Mutations in a nanobody against the LeuA allosteric domain

The nanobody covered a patch of two helices, a strand edge, neighboring loops and the C-terminal tail of the allosteric (dimerisation) domain of a Chitinophagaceae 2-isopropylmalate synthase, LeuA. The structures and outcomes described here came from computational prediction, and none was measured at the bench.

Target sequence: MKNSYLMHIDEQTTQGIPLEDISFLSSFKANLLEELLEEISVVEVTLSNPGSNEVAALIKVGAQSGEYTGYSVAIRWEAAIAKAFESIRYHIDLIANSPVKENIN

Starting nanobody: QVQLQESGGGLVQAGGSLRLSCTVSGRRPKYLLLGWFRQAAGKGREFVAAMRWNNGVTYHTDSVKGRFTISKDSAKNTMYLQMNSLKPEDTAVYYCAHLNFLRRTLTPESALNWGQGTQVTVSS

Predicted starting complex, target first:
């Protein structure tokens, strides 16, 4: 998979999930975000265990406009990553369809 | 990256009209906030008007409301600024800008990319 951005993966789970599997799924999801945004420069993926039976995914996506963060917990690591990316997408969709304020407070 | 090119500037007498165009090309995201700014000689760039491409919502600075209208032609990937009832104080270089919608301000600091500018001169 060829990416226009740097991928940084920090796998901290007790499962020892292969980095290439994490990279593949995360790259697929990040490429979908590029359809919504200007060019992404970096994607950071952190997987950890918040409890004995769950995986937490913390996703940070860096772009020219700023940094986007998503977080999710799920039983399967694939789901945790997917939901964290969907959190980012959801926020982007919300902001993009909200009024621009001239004097922000 | 979104690429922007302005056209349509020129010399016009007070009371006249001009239509500026901003052609959008290159990599184009789904959510696009585009704006018009202007810079008079010796001054900073100031906001004129903006449009959300996906839903057509527009914004105008108070001094141009009722005289300037922002619009688009999606088939041509072009945003327009129709300028009517022009005044000498409208004289400036007009810039098209791709604005960061997350900054939630319509200021030059929100611009991610700029066009080259087009000169508008309104003679009295």
């Amino acid at each position: 998979m060829k990416n226009s951005y740097l991928m940084h993966i920090d796998e901290q789970t007790t499962q020892g999930i292969p980095l290439e599997d994490i990279s593949f799924l995360s790259s697929f999801k990040a490429n979908l975000l590029e359809e919504l945004l200007e060019e992404i420069s970096v994607v950071e993926v952190t997987l950890s265990n918040p409890g004995s039976n769950e995986v937490a995914a913390l996703i940070k996506v860096g772009a020219q406009s700023g940094e986007y963060t998503g977080y999710s917990v799920a039983i399967r690591w694939e789901a945790a990553i997917a939901k964290a990316f969907e959190s980012i997408r959801y926020h982007i969709d919300l902001i993009a369809n909200s009024p621009v304020k001239e004097n922000i407070n | 990256q979104v690429q922007l090119q302005e056209s349509g500037g020129g010399l016009v007498q007070a009371g006249g009209s001009l239509r500026l165009s901003c052609t959008v090309s290159g990599r184009r995201p789904k959510y696009l906030l585009l704006g018009w700014f202007r810079q008079a000689a010796g001054k900073g760039r100031e906001f004129v008007a903006a449009m959300r491409w996906n839903n057509g919502v527009t914004y105008h600075t108070d001094s141009v409301k009722g005289r300037f209208t922002i619009s688009k032609d999606s088939a041509k990937n072009t945003m327009y600024l129709q300028m009517n009832s022009l005044k000498p104080e409208d004289t400036a270089v007009y810039y098209c800008a791709h604005l960061n919608f997350l900054r939630r301000t319509l200021t030059p600091e929100s611009a991610l990319n700029w066009g080259q500018g087009t000169q508008v001169t309104v003679s009295s």

Numbering runs sequentially along each chain, not by an antibody scheme. Residues belong to the nanobody unless marked as the target's. Each variant was built on and compared with the current lead, initially the starting design.

The first variant was F101L in CDR3, where phenylalanine rested against target I95 and A96. Its rank was essentially unchanged, and it was not kept. Leucine retained only the A96 contact, suggesting that a smaller hydrophobic side chain sufficed.

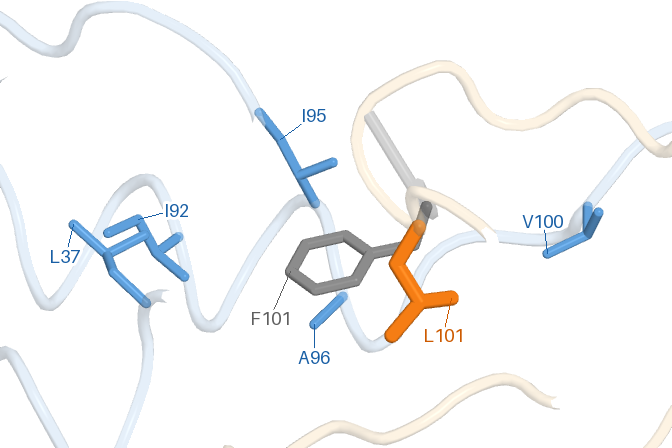
F101L near target I95 and A96, with the old side chain gray, the new one orange and target residues blue. Throughout, dashed lines are the polar contacts of just the one model drawn; a bond that most other predictions lack is treated as absent in the text.

N100S+L112I changed two CDR3 residues. N100 hydrogen-bonded to the backbone of target S65, while L112 lay against target Q64 and S65 and bonded to Q64 through its backbone. The pair was computed to be neutral, leaving the lead in place. Both hydrogen bonds disappeared, but new contacts, I112 with target E38 and L102 with target G66, may have compensated.

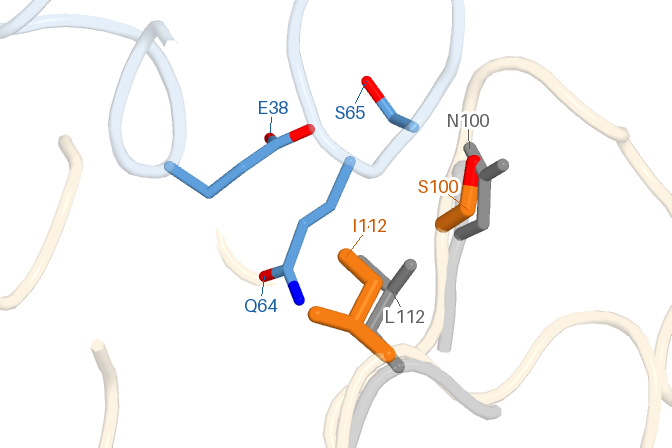
N100S+L112I beside target E38, Q64 and S65.

L112M replaced that same leucine at target Q64 and S65. It ranked higher and became the current lead. Methionine made the same contacts, so they do not explain the gain, though its flexible chain may have fitted the loop better. Elsewhere, K30 no longer sat close to the like-charged target R89.

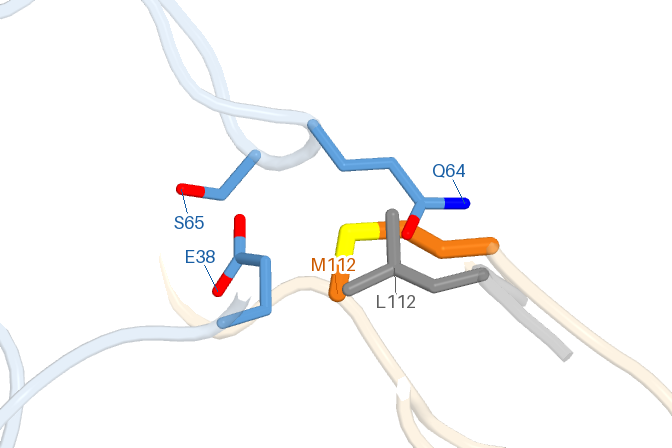
L112M with target E38, Q64 and S65.

R52E+R104I removed two arginines. R52 in CDR2 hydrogen-bonded to the backbone of target A96 and S98, and R104 in CDR3 paired backbone to backbone with target K101. The variant was computed to be strongly unfavorable and was dropped. No reliable binding mode emerged. Glutamate cannot donate hydrogen bonds to backbone carbonyls, a plausible cause, although R104I may have contributed.

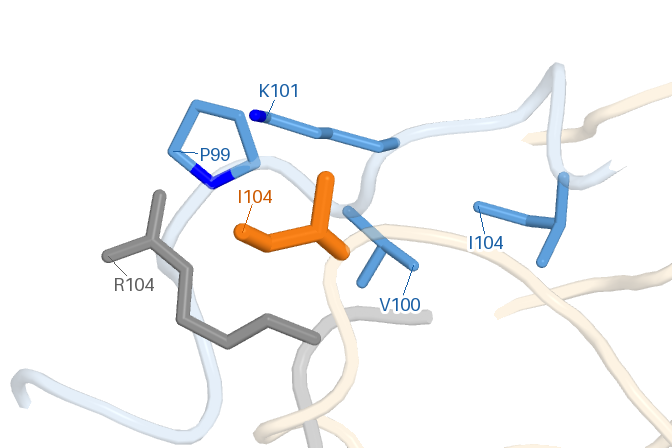
R104I laid onto the earlier design's pose, near target V100, K101 and I104.

In Y59V+N113G, the CDR2 tyrosine had covered target V100 and E102, while N113 had no stable partner. This variant underperformed in silico and was set aside. Valine reached only V100, R104 lost its bond to target K101, and D62 came near the like-charged target E102. These changes apparently outweighed a new hydrogen bond from T61 to target E102.

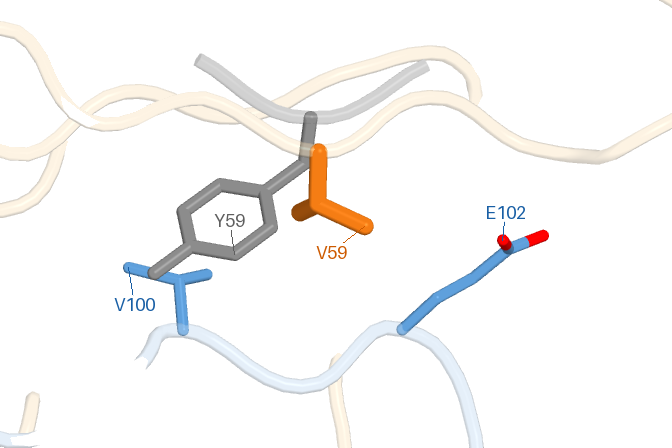
Y59V next to target V100 and E102.

R27N+Y31W altered CDR1. R27 hydrogen-bonded to the backbone of target E34 and L37. Y31 nestled among target L36, I92, D93 and A96, with hydrogen bonds to D93 and the L36 backbone. The pair was expected to reduce affinity sharply and was discarded. The model found no convincing placement, perhaps because asparagine was too short, or tryptophan too bulky and without the hydroxyl.

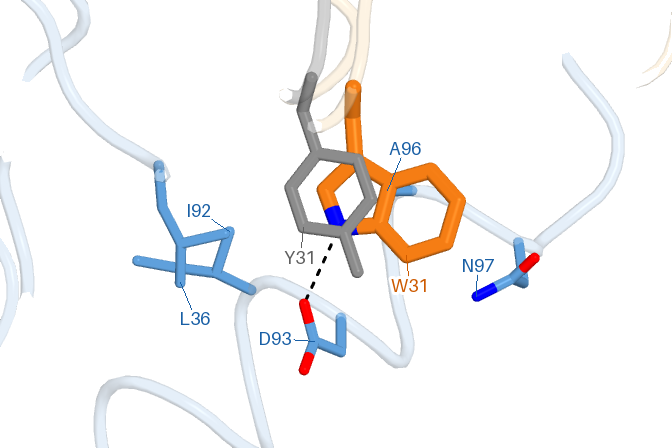
Y31W among target L36, I92, D93 and A96.

T105S+L106K lay in CDR3, where T105 touched target I104 and L106 touched target V100 and E102. It ranked lower and was not adopted. Serine only grazed V100. Lysine kept the leucine's partners and bonded to the target K101 backbone, but R104 lost its own bond there. Weaker hydrophobic packing on the tail may have been the cost.

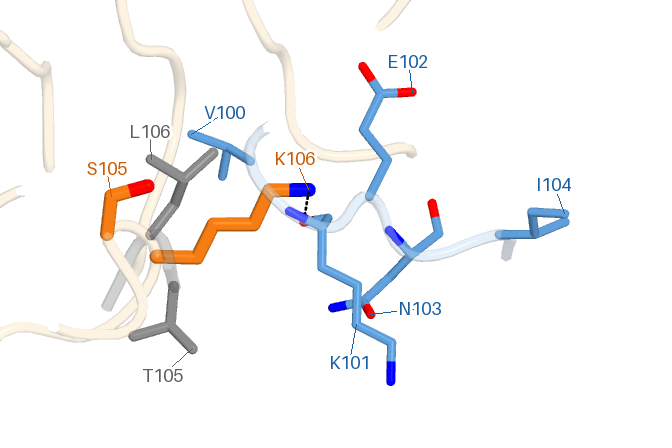
T105S+L106K along target V100 to I104.

R28L+K30L+L33I+M112L combined three CDR1 mutations with a reversion. R28 had no lasting contact, K30 met target E35 and L36, L33 brushed target V100, and M112 sat on target Q64 and S65. The set was computed to be unfavorable, so the lead stood. All four positions kept their contact patterns, leaving the drop unexplained, though it agreed with the earlier preference for methionine at 112.

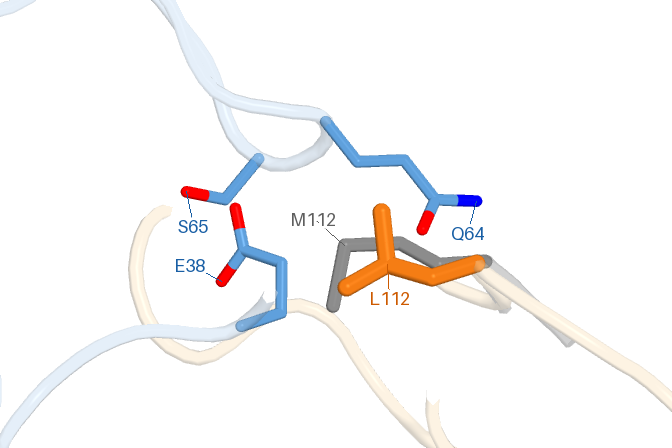
M112L beside target E38, Q64 and S65.

N54L+Y59N+L106V+T107V spanned CDR2 and CDR3. N54 hydrogen-bonded to target N97, Y59 and L106 both lay on target V100 and E102, and T107 had no regular partner. The combination underperformed in silico and was dropped. L54 lost N97, N59 lost E102 and V106 lost V100. New hydrogen bonds to the tail's backbone and extra R52 contacts seemingly did not make up for this.

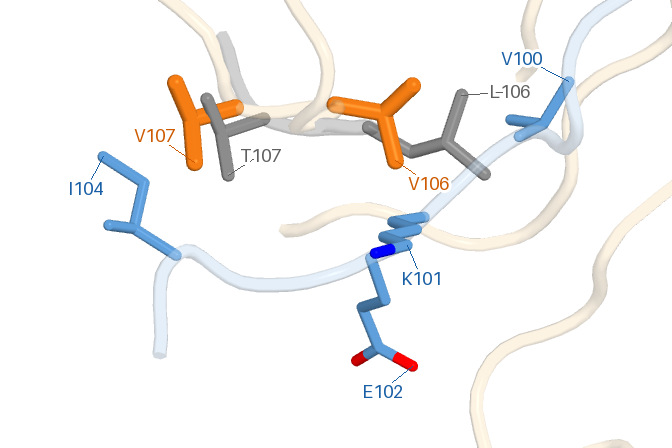
L106V+T107V near target V100, K101 and E102.

R27Y+Y31H+N100Y+M112L changed the residues at target E34 and L37 (R27), the helical pocket around target D93 (Y31), and the target Q64–S65 loop (N100 and M112). It ranked far lower and was abandoned. The complex could not be modelled with confidence. With several contact points altered together, no one mutation could be blamed.

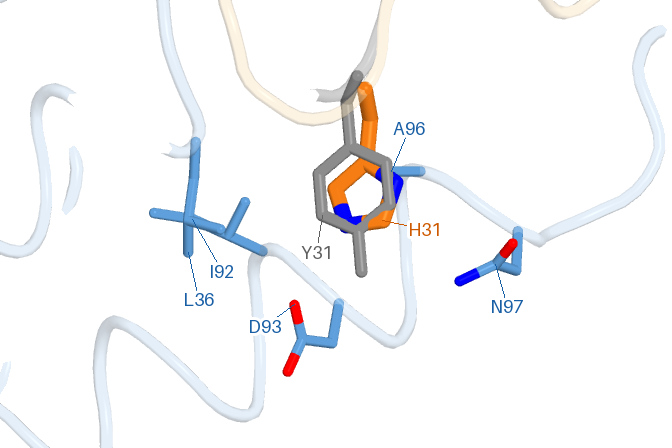
Y31H laid onto the earlier design's pose, with target L36, I92, D93 and A96.

R27S+L33G shortened the arginine bonded to the backbone of target E34 and L37, and the leucine that skimmed target V100. A large reduction in affinity was expected, and the lead stayed. No dependable pose was obtained. Serine probably could not reach as arginine did, and glycine may have loosened CDR1.

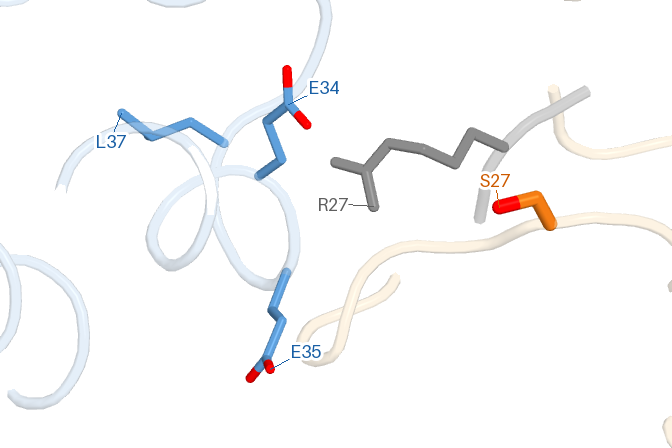
R27S facing target E34, E35 and L37.

In R52K+L102A, the arginine had bonded to the backbone of target A96 and S98, and the CDR3 leucine had pressed against target S65, Y68 and I95. The variant outperformed the current lead in silico and replaced it. Lysine preserved both hydrogen bonds, while alanine made only glancing contact. Smaller side chains may have eased crowding, but the two effects were not separated.

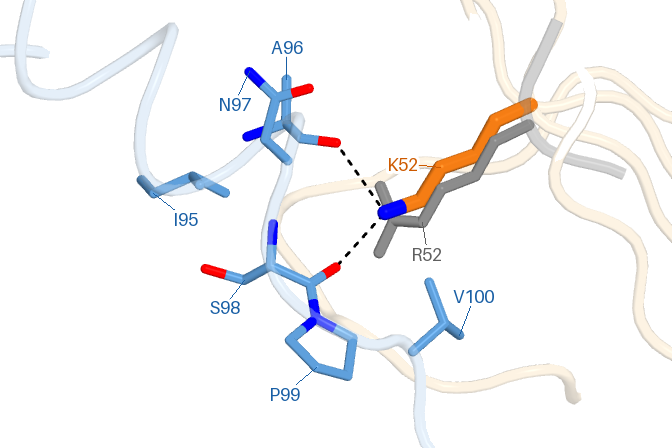
R52K near target A96, N97 and S98.

Y31V+F101M+L106K+T107L replaced Y31 in the helical pocket, F101 on target L37, I95 and A96, L106 on target V100 and E102, and the unengaged T107. The result was computed to be highly unfavorable and was not carried forward. The nanobody's position became uncertain. Losing the tyrosine ring and hydroxyl was a plausible cause, though L106K had also appeared in an earlier lower-ranking variant.

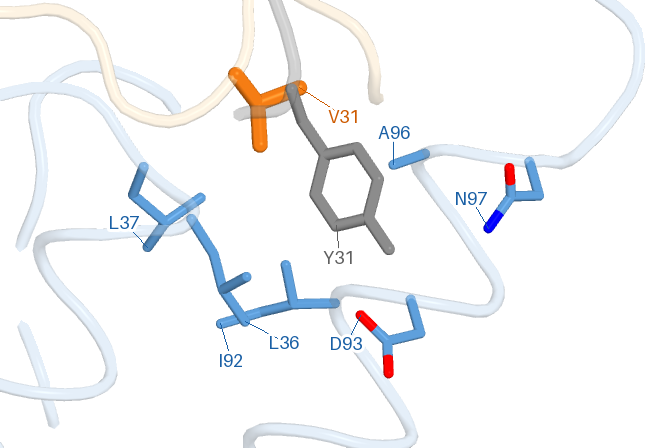
Y31V laid onto the earlier design's pose, near target L36, I92, D93 and A96.

K52R+L106S restored arginine in place of the lysine bonded to target A96 and S98, and changed the leucine on target V100 and E102. It ranked below the current lead, which was retained. Arginine kept both bonds and also touched target N97. S106 gained hydrogen bonds to the backbone of target K101, E102 and N103 but left V100, suggesting that polar contacts were a poor trade, unless the reversion was responsible.

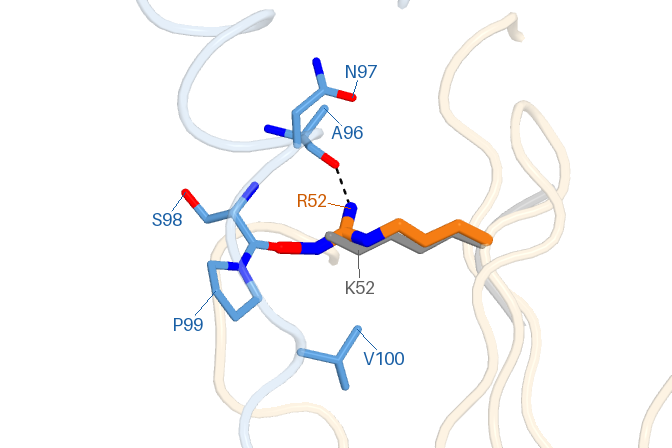
K52R beside target A96, N97 and S98.

R27K+Y31V involved the arginine bonded to the target E34 backbone and the tyrosine among target L36, I92, D93 and A96. It underperformed by a wide margin in silico and was discarded. Lysine formed a salt bridge with E34 in place of the backbone bond. Valine kept L36 and A96 but lost I92 and D93, so an underfilled pocket probably contributed.

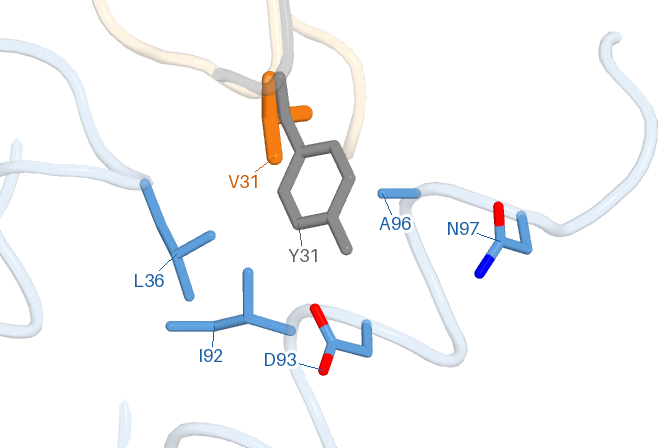
Y31V with target L36, I92, D93 and A96.

L33R+F101L+R103K+T105Y changed L33, which grazed target V100; F101, on target L37, I95 and A96; R103, without a consistent partner; and T105, lightly touching target V100 and K101. The set was expected to enhance affinity and became the current lead. Y105 lay against target K101, N103 and I104, L101 kept I95, and R33 and K103 made only faint contacts. The aromatic ring's wider coverage of the tail was a likely explanation, but it was not tested alone.

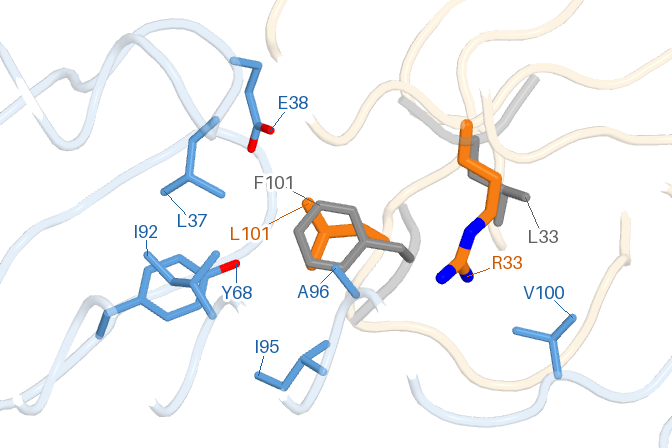
L33R+F101L near target L37, I95, A96 and V100.

Y105A+L106G trimmed the tyrosine on target K101, N103 and I104 and the leucine on target V100, K101 and E102. It ranked much lower and was not kept. Neither position held a stable contact afterwards, R104 lost its bond to target K101, and framework F47 left target E102. The two large side chains had probably held the tail in place.

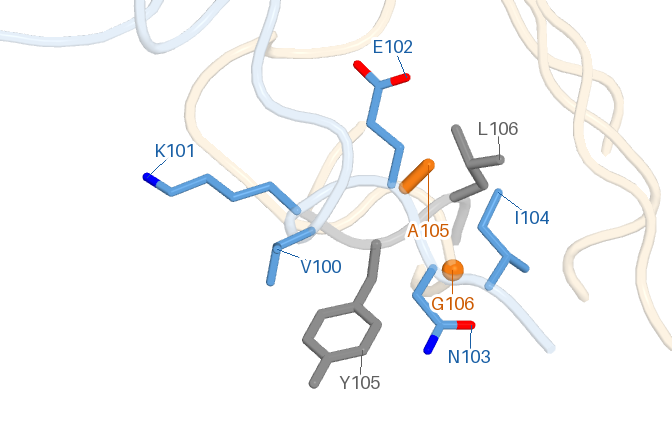
Y105A+L106G along target V100 to I104.

The best design overall carried L33R+R52K+F101L+L102A+R103K+T105Y+L112M. It ranked far higher than the start, and its interface was predicted with confidence.

Final nanobody: QVQLQESGGGLVQAGGSLRLSCTVSGRRPKYLRLGWFRQAAGKGREFVAAMKWNNGVTYHTDSVKGRFTISKDSAKNTMYLQMNSLKPEDTAVYYCAHLNLAKRYLTPESAMNWGQGTQVTVSS

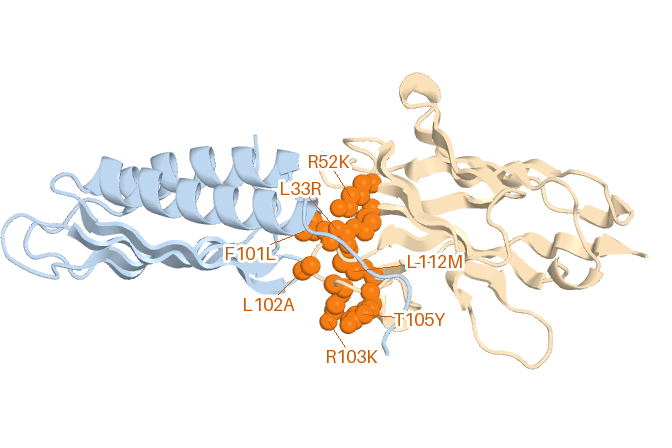
The final complex, with the target pale blue, the nanobody pale orange and side chains that differ from the start as orange spheres.

The predictions favored tyrosine at 31, filling the pocket of target L36, I92 and A96 and bonding to D93, and arginine at 27, reaching the target E34 backbone. They favored a positively charged hydrogen-bond donor at 52 for the backbone of target A96 and S98, and methionine at 112 against target Q64 and S65. Along the target's V100–I104 tail, they favored large hydrophobic or aromatic side chains at 59, 105 and 106, with backbone pairing to target K101. Leucine sufficed at 101, and alanine was accommodated at 102. The changes to avoid were replacing R27 or Y31, putting an acid at 52, and making the tail-facing residues small or polar. Those cautions came from combined mutations, and only the gain from M112 was isolated.